Designing a nanobody against V-type ATP synthase subunit E

The site on V-type ATP synthase subunit E from Planctomycetota is mostly helical and mixes greasy side chains with lysines, arginine and glutamines. A binder must cover the nonpolar patches while leaving the polar groups either a partner or access to water.

Target: MDTNQVVQKILNEAQAQAQKIKAQADEKLNALNAETEKELSSFEQETQRLCEKATLESKERILAGARMAALRQETETKRTLLNKVVEKTAQKIKSMNDDEYLNLIEGLIIASVKTGGEELVIGKNEKRINNDFVSRVNQKLGDKGNLRIADEKADIDAGFILRQGKRQTNASLDVMLKVAAQQLEGKLARQLFGQ

Starting nanobody: QVQLQESGGGLVQAGGSLRLSCAASGRPFIIIGMGWFRKAPGKEREFVAAIDLLEDTIYYADSVKGRFAFSRDNAKNTVYLQMNSLKPEDTAVYYCVALVIILGPSAAGEDPEYWGQGTQVTVSS

Predicted structure:
Amino acid sequence: MDTNQVVQKILNEAQAQAQKIKAQADEKLNALNAETEKELSSFEQETQRLCEKATLESKERILAGARMAALRQETETKRTLLNKVVEKTAQKIKSMNDDEYLNLIEGLIIASVKTGGEELVIGKNEKRINNDFVSRVNQKLGDKGNLRIADEKADIDAGFILRQGKRQTNASLDVMLKVAAQQLEGKLARQLFGQ
Amino acid sequence: QVQLQESGGGLVQAGGSLRLSCAASGRPFIIIGMGWFRKAPGKEREFVAAIDLLEDTIYYADSVKGRFAFSRDNAKNTVYLQMNSLKPEDTAVYYCVALVIILGPSAAGEDPEYWGQGTQVTVSS
Repeated sequence: MDTNQVVQKILNEAQAQAQKIKAQADEKLNALNAETEKELSSFEQETQRLCEKATLESKERILAGARMAALRQETETKRTLLNKVVEKTAQKIKSMNDDEYLNLIEGLIIASVKTGGEELVIGKNEKRINNDFVSRVNQKLGDKGNLRIADEKADIDAGFILRQGKRQTNASLDVMLKVAAQQLEGKLARQLFGQ
Repeated sequence: QVQLQESGGGLVQAGGSLRLSCAASGRPFIIIGMGWFRKAPGKEREFVAAIDLLEDTIYYADSVKGRFAFSRDNAKNTVYLQMNSLKPEDTAVYYCVALVIILGPSAAGEDPEYWGQGTQVTVSS
């Protein structure tokens, strides 16, 4: 191998090495670009998914709430609507026959009873809630059922107060109307203000 | 606390009829509004029919007016949707929705809006 052949061999190896280094650099650059594009695509997909989900949830809430509000009257004030719900709730309770009323009271007692030994305080003019009714409620409470009508009466129109010791649950008509308004007030605020 | 249970969905041929029902149950409550929405694949959820129980007024979407009939049984807290002259376009999951006021002293924080789990209605051509 003469001197020119040795020099040419060295130059050919240097070119091969330079091409290898470039190919490795190009491969790393392509891999970096591919990873970056994948990360951007994943972020874009997740962002679009979150936006679509939020839009759908907002639209569904708005449509349901707006439809119910439109059924009542689009121009009514929030206060007028709350007052109408309170009035309709009171009218519905007052229009109940004795059986409907006692079924309501039974359901409220069962939902409010904790021990079964509470006293039931009724209104001064209450004639529908009597010992026969309380006996039926006690039977539905089973072994725990030991409710009794208190001797003391309350200044309430309808409903009852359930008490034992220091614990007292007020299920009078006035409280039920206040609670009804509070439930609807939260709903209207969410629909009107997006909350 | 309160549950809405839909029933009556199924598969029916075009021109056929189905009757959906929705019963509310749970703690003592008053229903102030009740209705039906539907969700078809690839479509937004849409209003179908409702009753405003404050005014005793029934409303229908234009797409179902004259074919669907809304009714109720106040004694059972149940509403019905009679669906007649069904079309393939009526294929959807049908949801019962209600505005419900929970009675009792501990209910102040309750959300009055209740939804059922849905019932599938499929109308074949």

All structures and binding changes here come from computation, and none has been observed experimentally. Numbering is sequential along each chain, with no antibody scheme. Mutations are always in the binder, and each trial is compared with the parent sequence, the best design so far.

Trial 1. Problem: True or false: combining P to A at position 28, I to L at position 101 and G to A at position 104 strengthens binding. Solution: True, predicted binding improves. In CDR1, A28 still rests on target G107 and L108. In CDR3, L101 keeps target A180 and trades Q183 for L184, while A104, like the glycine, only grazes the target. The pose shifts, bringing binder R27 onto target G107 and binder L103 onto target L104 and M176. Added nonpolar packing may explain the gain. All three mutations enter the parent sequence.

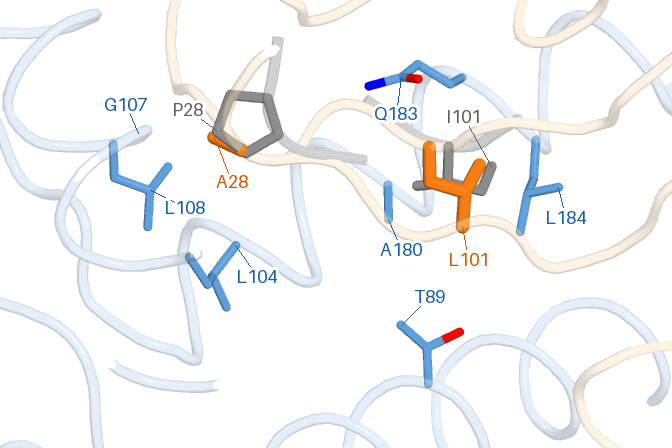
Positions 101 (I to L) and 28 (P to A) near target G107, L108, A180 and L184, with old side chains gray, new ones orange and target residues blue. The close-ups each come from a single predicted structure, whose polar contacts are dashed; the text goes by what most predictions agree on, which may be fewer bonds.

Trial 2. Problem: Does A to P at position 28 reduce affinity? Solution: Yes, predicted affinity falls. Proline covers the same target residues, G107 and L108, but binder R27 loses its packing and binder A107 loses a backbone hydrogen bond to target Q183. The rigid ring may constrain CDR1 and unsettle contacts elsewhere. Alanine stays.

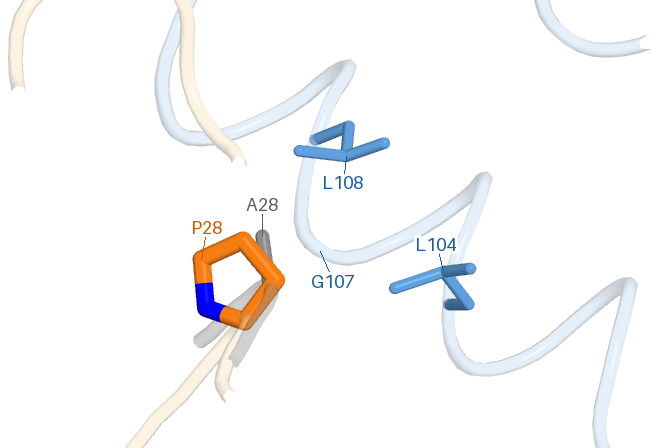
A to P at position 28, with target L104, G107 and L108.

Trial 3. Problem: How is binding affected by I to P at position 32, G to I at position 35 and P to I at position 105? Solution: Very negatively, the model predicts, and no reliable pose emerges. In the parent sequence, P105 packs against target T169, A171 and V175, whereas I32 touches lightly and G35 has no steady contact. Disturbed packing or altered loop shape could be responsible.

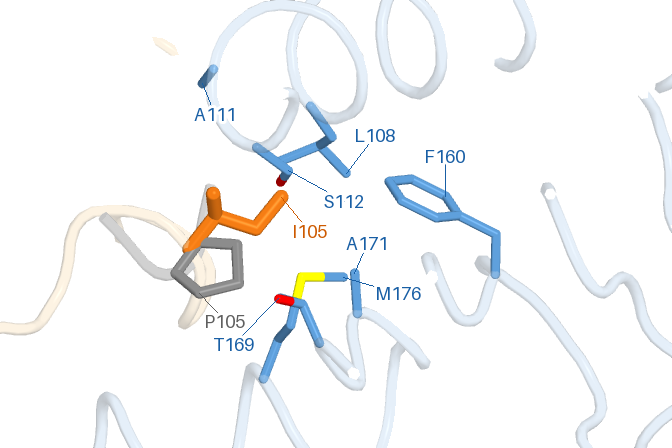
P to I at position 105, with target S112, T169 and A171.

Trial 4. Problem: Rate P to K at position 112 as a change to binding. Solution: Very harmful, by prediction. P112 in CDR3 lies against target Q183 and K187, and with lysine the model cannot place the binder confidently. Losing the ring probably loosens the loop, and a positive charge beside K187 may add repulsion.

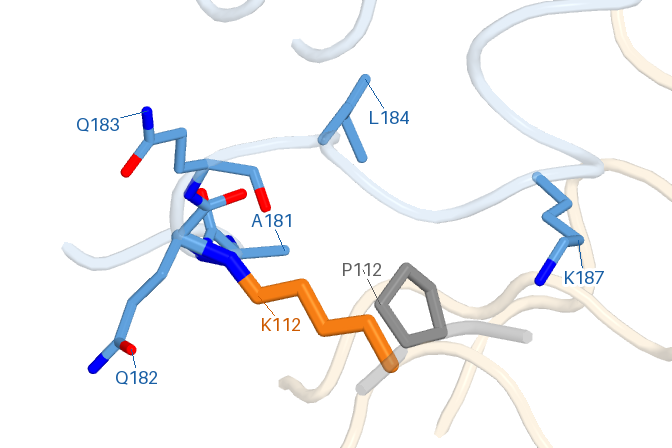
P to K at position 112, with target Q183, L184 and K187.

Trial 5. Problem: True or false: V to R at position 97, A to L at position 107 and D to N at position 111 together strengthen binding. Solution: False; predicted binding gets much weaker. Binder A107's backbone hydrogen bond to target Q183 disappears, and neutral N111 cannot keep the aspartate's salt bridges to target K187 and R190. R97 only brushes target F193 and G194. A new hydrogen bond from binder S106 to the backbone of target A111 apparently cannot compensate.

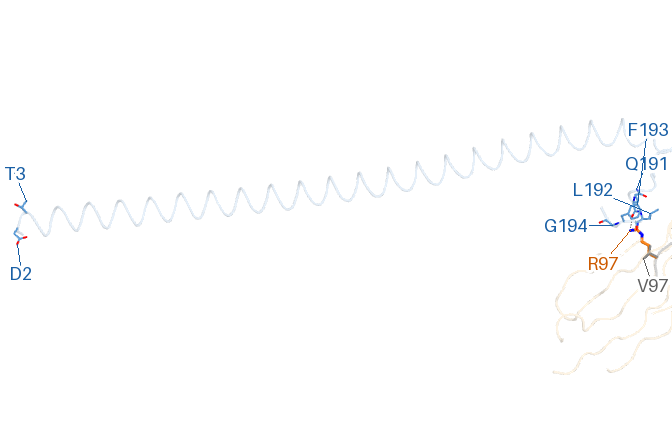
V to R at position 97, with target F193 and G194.

Trial 6. Problem: Do L to N at position 54, I to V at position 102 and L to Q at position 103 reduce affinity? Solution: Yes, sharply in the prediction, leaving no trustworthy pose. In the parent sequence, L54 covers target V85 and K88, L103 covers target L104 and M176, and I102's backbone bonds to target Q183. Polar amides plausibly suit those greasy patches poorly, though no mutation is tested alone.

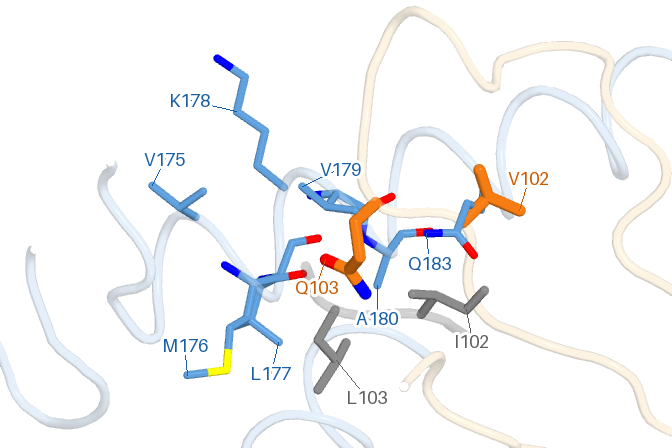
L to Q at position 103 and I to V at position 102, overlaid on the parent sequence's pose near target M176 and Q183.

Trial 7. Problem: How is binding affected by A to E at position 28, V to F at position 97 and G to E at position 109? Solution: Predicted binding suffers badly, and the pose is uncertain. Of the original residues, only A28 has steady contacts, with target G107 and L108. That patch offers glutamate no charged partner, but the other mutations could also distort CDR3.

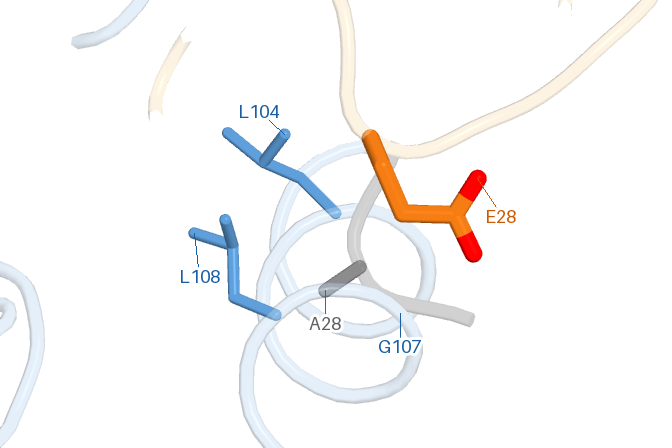
A to E at position 28, with target L104, G107 and L108.

Trial 8. Problem: Rate E to R at position 55, P to A at position 105 and P to R at position 112. Solution: Most likely very harmful to binding, with no dependable pose computed. Binder E55 forms salt bridges with target K84 and K88, so arginine reverses a matched charge. Both prolines that pack on the target also go, leaving several possible causes.

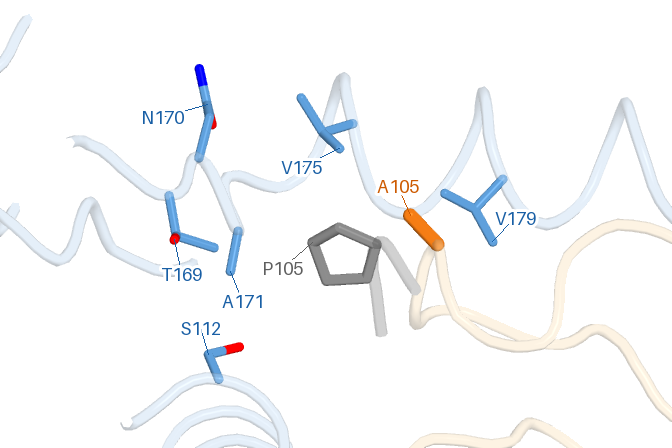
P to A at position 105, overlaid on the parent sequence's pose near target T169, A171 and V175.

Trial 9. Problem: True or false: A to V at position 98, P to G at position 105 and P to S at position 112 strengthen binding. Solution: False; modelled binding is far weaker, without a convincing pose. Binder A98 has no steady contact to lose. Replacing both prolines with small, flexible residues may cost CDR3 its shape as well as its packing.

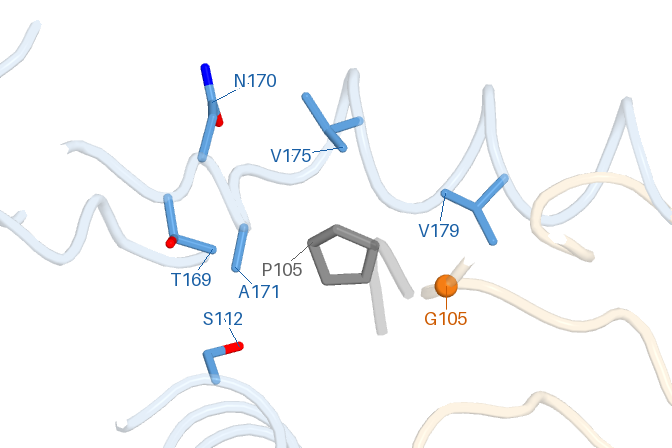
P to G at position 105, overlaid on the parent sequence's pose near target T169, A171 and V175.

Trial 10. Problem: Do L to F at position 99, G to A at position 109 and Y to L at position 114 reduce affinity? Solution: Yes, a large drop is predicted, and placement becomes unreliable. None of these CDR3 residues touches the target steadily in the parent sequence, so contacts do not explain the result.

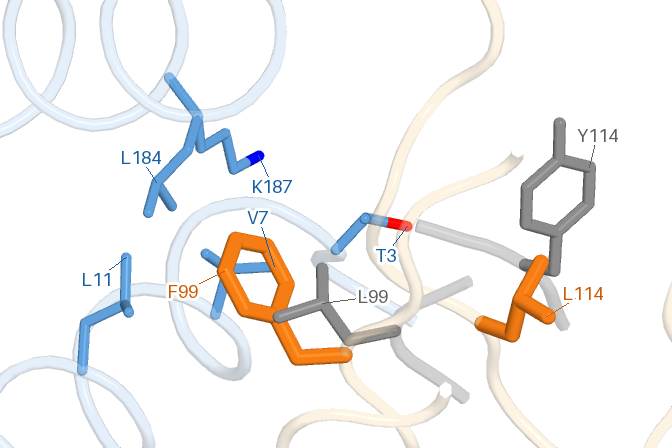
L to F at position 99 and Y to L at position 114, with target L184 and K187.

Trial 11. Problem: How is binding affected by G to I at position 33? Solution: Positively, according to the model. Neither residue holds a contact with the target, although the pose shifts. The effect is presumably indirect, perhaps because a branched side chain steadies CDR1. I33 joins the parent sequence.

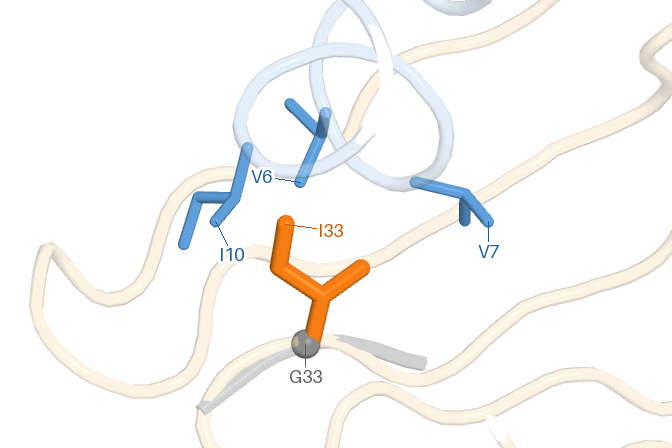
G to I at position 33, with target V6, V7 and I10.

Trial 12. Problem: Rate I to V at position 33. Solution: Most likely neutral for predicted binding. The pose moves again, and valine also makes no lasting contact. Both residues branch close to the backbone, which fits a role in shaping the loop. Isoleucine is kept.

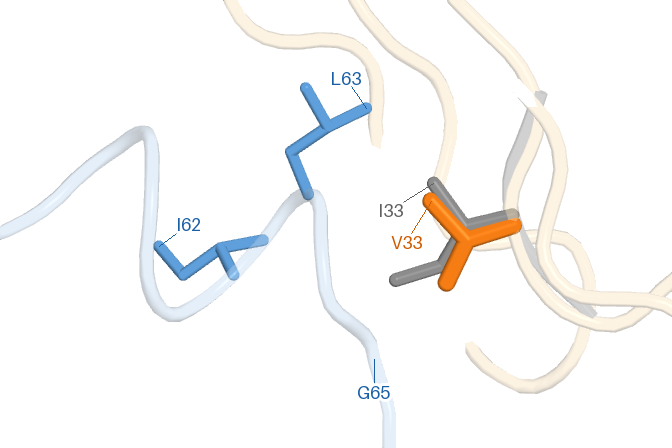
I to V at position 33, with the old binder overlaid on the new pose near target I62, L63 and G65.

Trial 13. Problem: True or false: G to L at position 35, V to P at position 100 and P to L at position 112 strengthen binding. Solution: False; expected binding is far weaker, and no pose is credible. Binder G35 and V100 have little or no contact, while P112 packs on target Q183 and K187. Even an uncharged replacement for P112 accompanies a loss, though the other mutations may contribute.

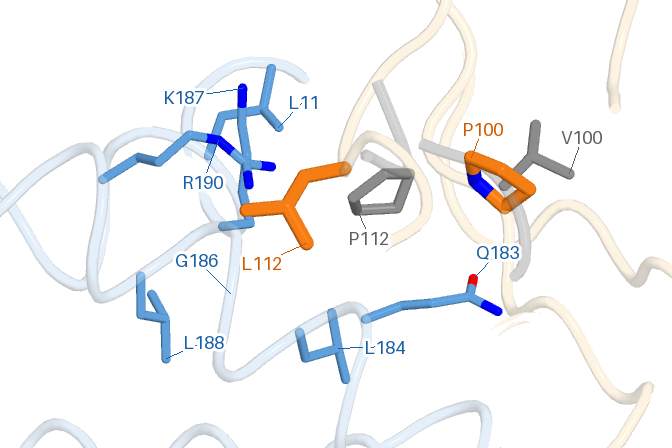
P to L at position 112 and V to P at position 100, overlaid on the parent sequence's pose near target Q183 and K187.

Trial 14. Problem: Do L to R at position 99, I to V at position 102 and E to I at position 110 reduce affinity? Solution: Yes, greatly in the model, which settles on no clear pose. In the parent sequence, L99 grazes target L184, while E110 grazes target Q183 and I102's backbone bonds to it. Making CDR3 more positive near target K187 and R190 may be unfavorable.

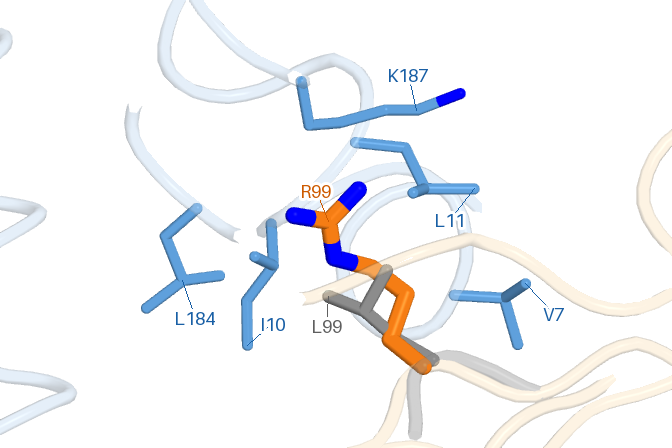
L to R at position 99, overlaid on the parent sequence's pose near target L184 and K187.

Trial 15. Problem: How is binding affected by F to V at position 29, D to F at position 52 and E to W at position 55? Solution: Predicted binding improves. In CDR2, F52 reaches target L81, where aspartate had no steady contact. W55 gives up a salt bridge to target K88 but lies across L81, K84, V85 and K88. Position 29 loses a faint contact, and in the shifted pose binder I30 gains target T89 while binder L101 leaves target L184. Aromatic rings probably suit this helix because the lysines' hydrocarbon stems extend its greasy face. All three mutations enter the parent sequence.

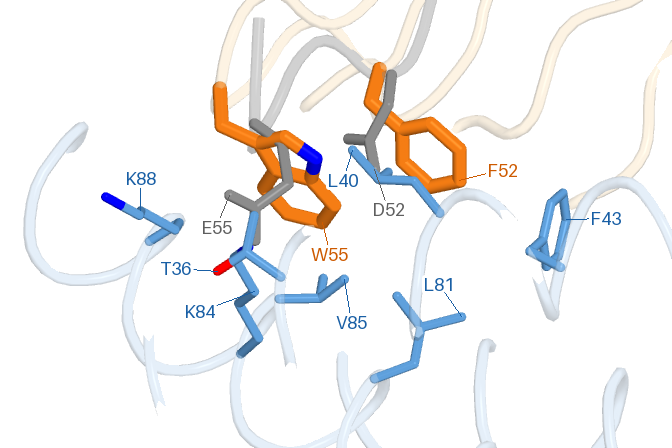
E to W at position 55 and D to F at position 52, with the old binder overlaid on the new pose near target L81, K84, V85 and K88.

Trial 16. Problem: Rate A to P at position 107. Solution: Very harmful to computed binding. Proline packs on target V179, but it has no backbone NH to donate, and this position's hydrogen bond to target Q183 vanishes. The pose shifts and binder I102 loses its bond to Q183 too. New packing by binder L99 and L101 seems a poor exchange.

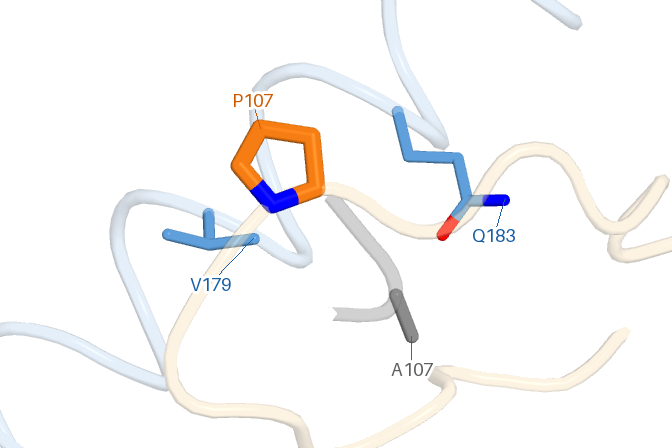
A to P at position 107, with target V179 and Q183.

Trial 17. Problem: True or false: R to D at position 27, Y to E at position 59 and E to D at position 113 strengthen binding. Solution: False; predicted binding gets weaker. D27 loses the arginine's salt bridge to target E106, a plausible cause. Position 59 has no steady contact either way, and D113 still pairs with target K187. However, binder D111 loses its own bridge to K187, and binder L54 leaves target V85.

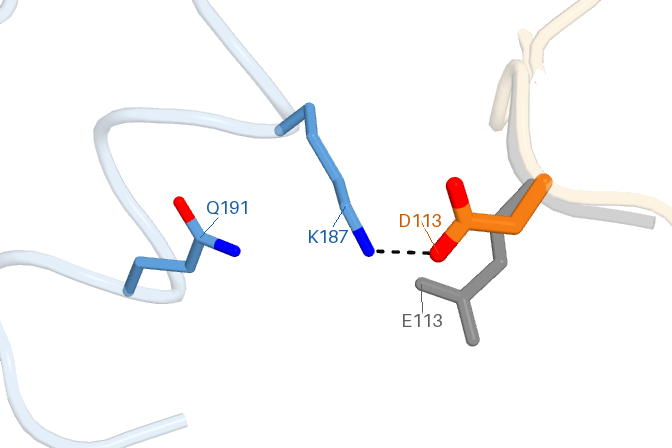
E to D at position 113, with target K187 and Q191.

The best design comes from trial 15, carrying its mutations and those of trials 1 and 11. It is predicted to bind far better than the start, with a confidently modelled interface.

Final nanobody: QVQLQESGGGLVQAGGSLRLSCAASGRAVIIIIMGWFRKAPGKEREFVAAIFLLWDTIYYADSVKGRFAFSRDNAKNTVYLQMNSLKPEDTAVYYCVALVLILAPSAAGEDPEYWGQGTQVTVSS

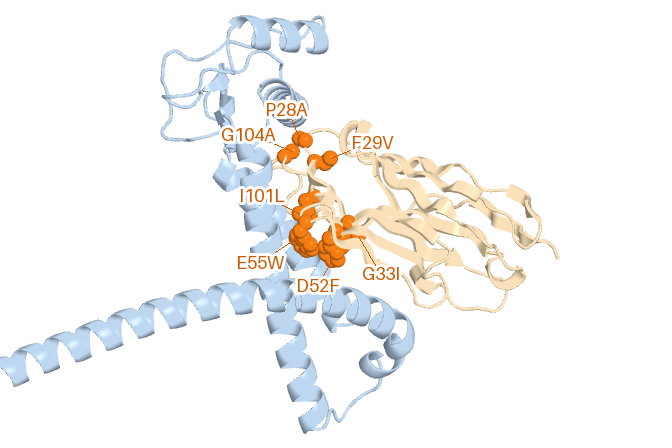
The final complex, with the target pale blue, the binder pale orange and side chains that differ from the start as orange spheres.

The predictions favor a large nonpolar CDR2 surface, with F52, L54 and W55 covering target L81, K84, V85 and K88. In CDR1, they favor R27 opposite target E106, a small A28 against target G107 and L108, I30 on target T89 and K92, and isoleucine or valine at position 33.

In CDR3, the favored design packs L101, L103 and P105 against target A180, M176 and the patch around A171, respectively. The backbone at binder positions 102 and 107 bonds to target Q183, P112 rests on Q183 and K187, and acidic residues at positions 111 and 113 meet target K187, with D111 also reaching R190.

Single mutations argue against proline at positions 28 and 107 and lysine at position 112. Grouped mutations suggest, less firmly, avoiding replacement of either CDR3 proline, polar residues at positions 54 and 103, and loss of the charges at positions 27 and 111.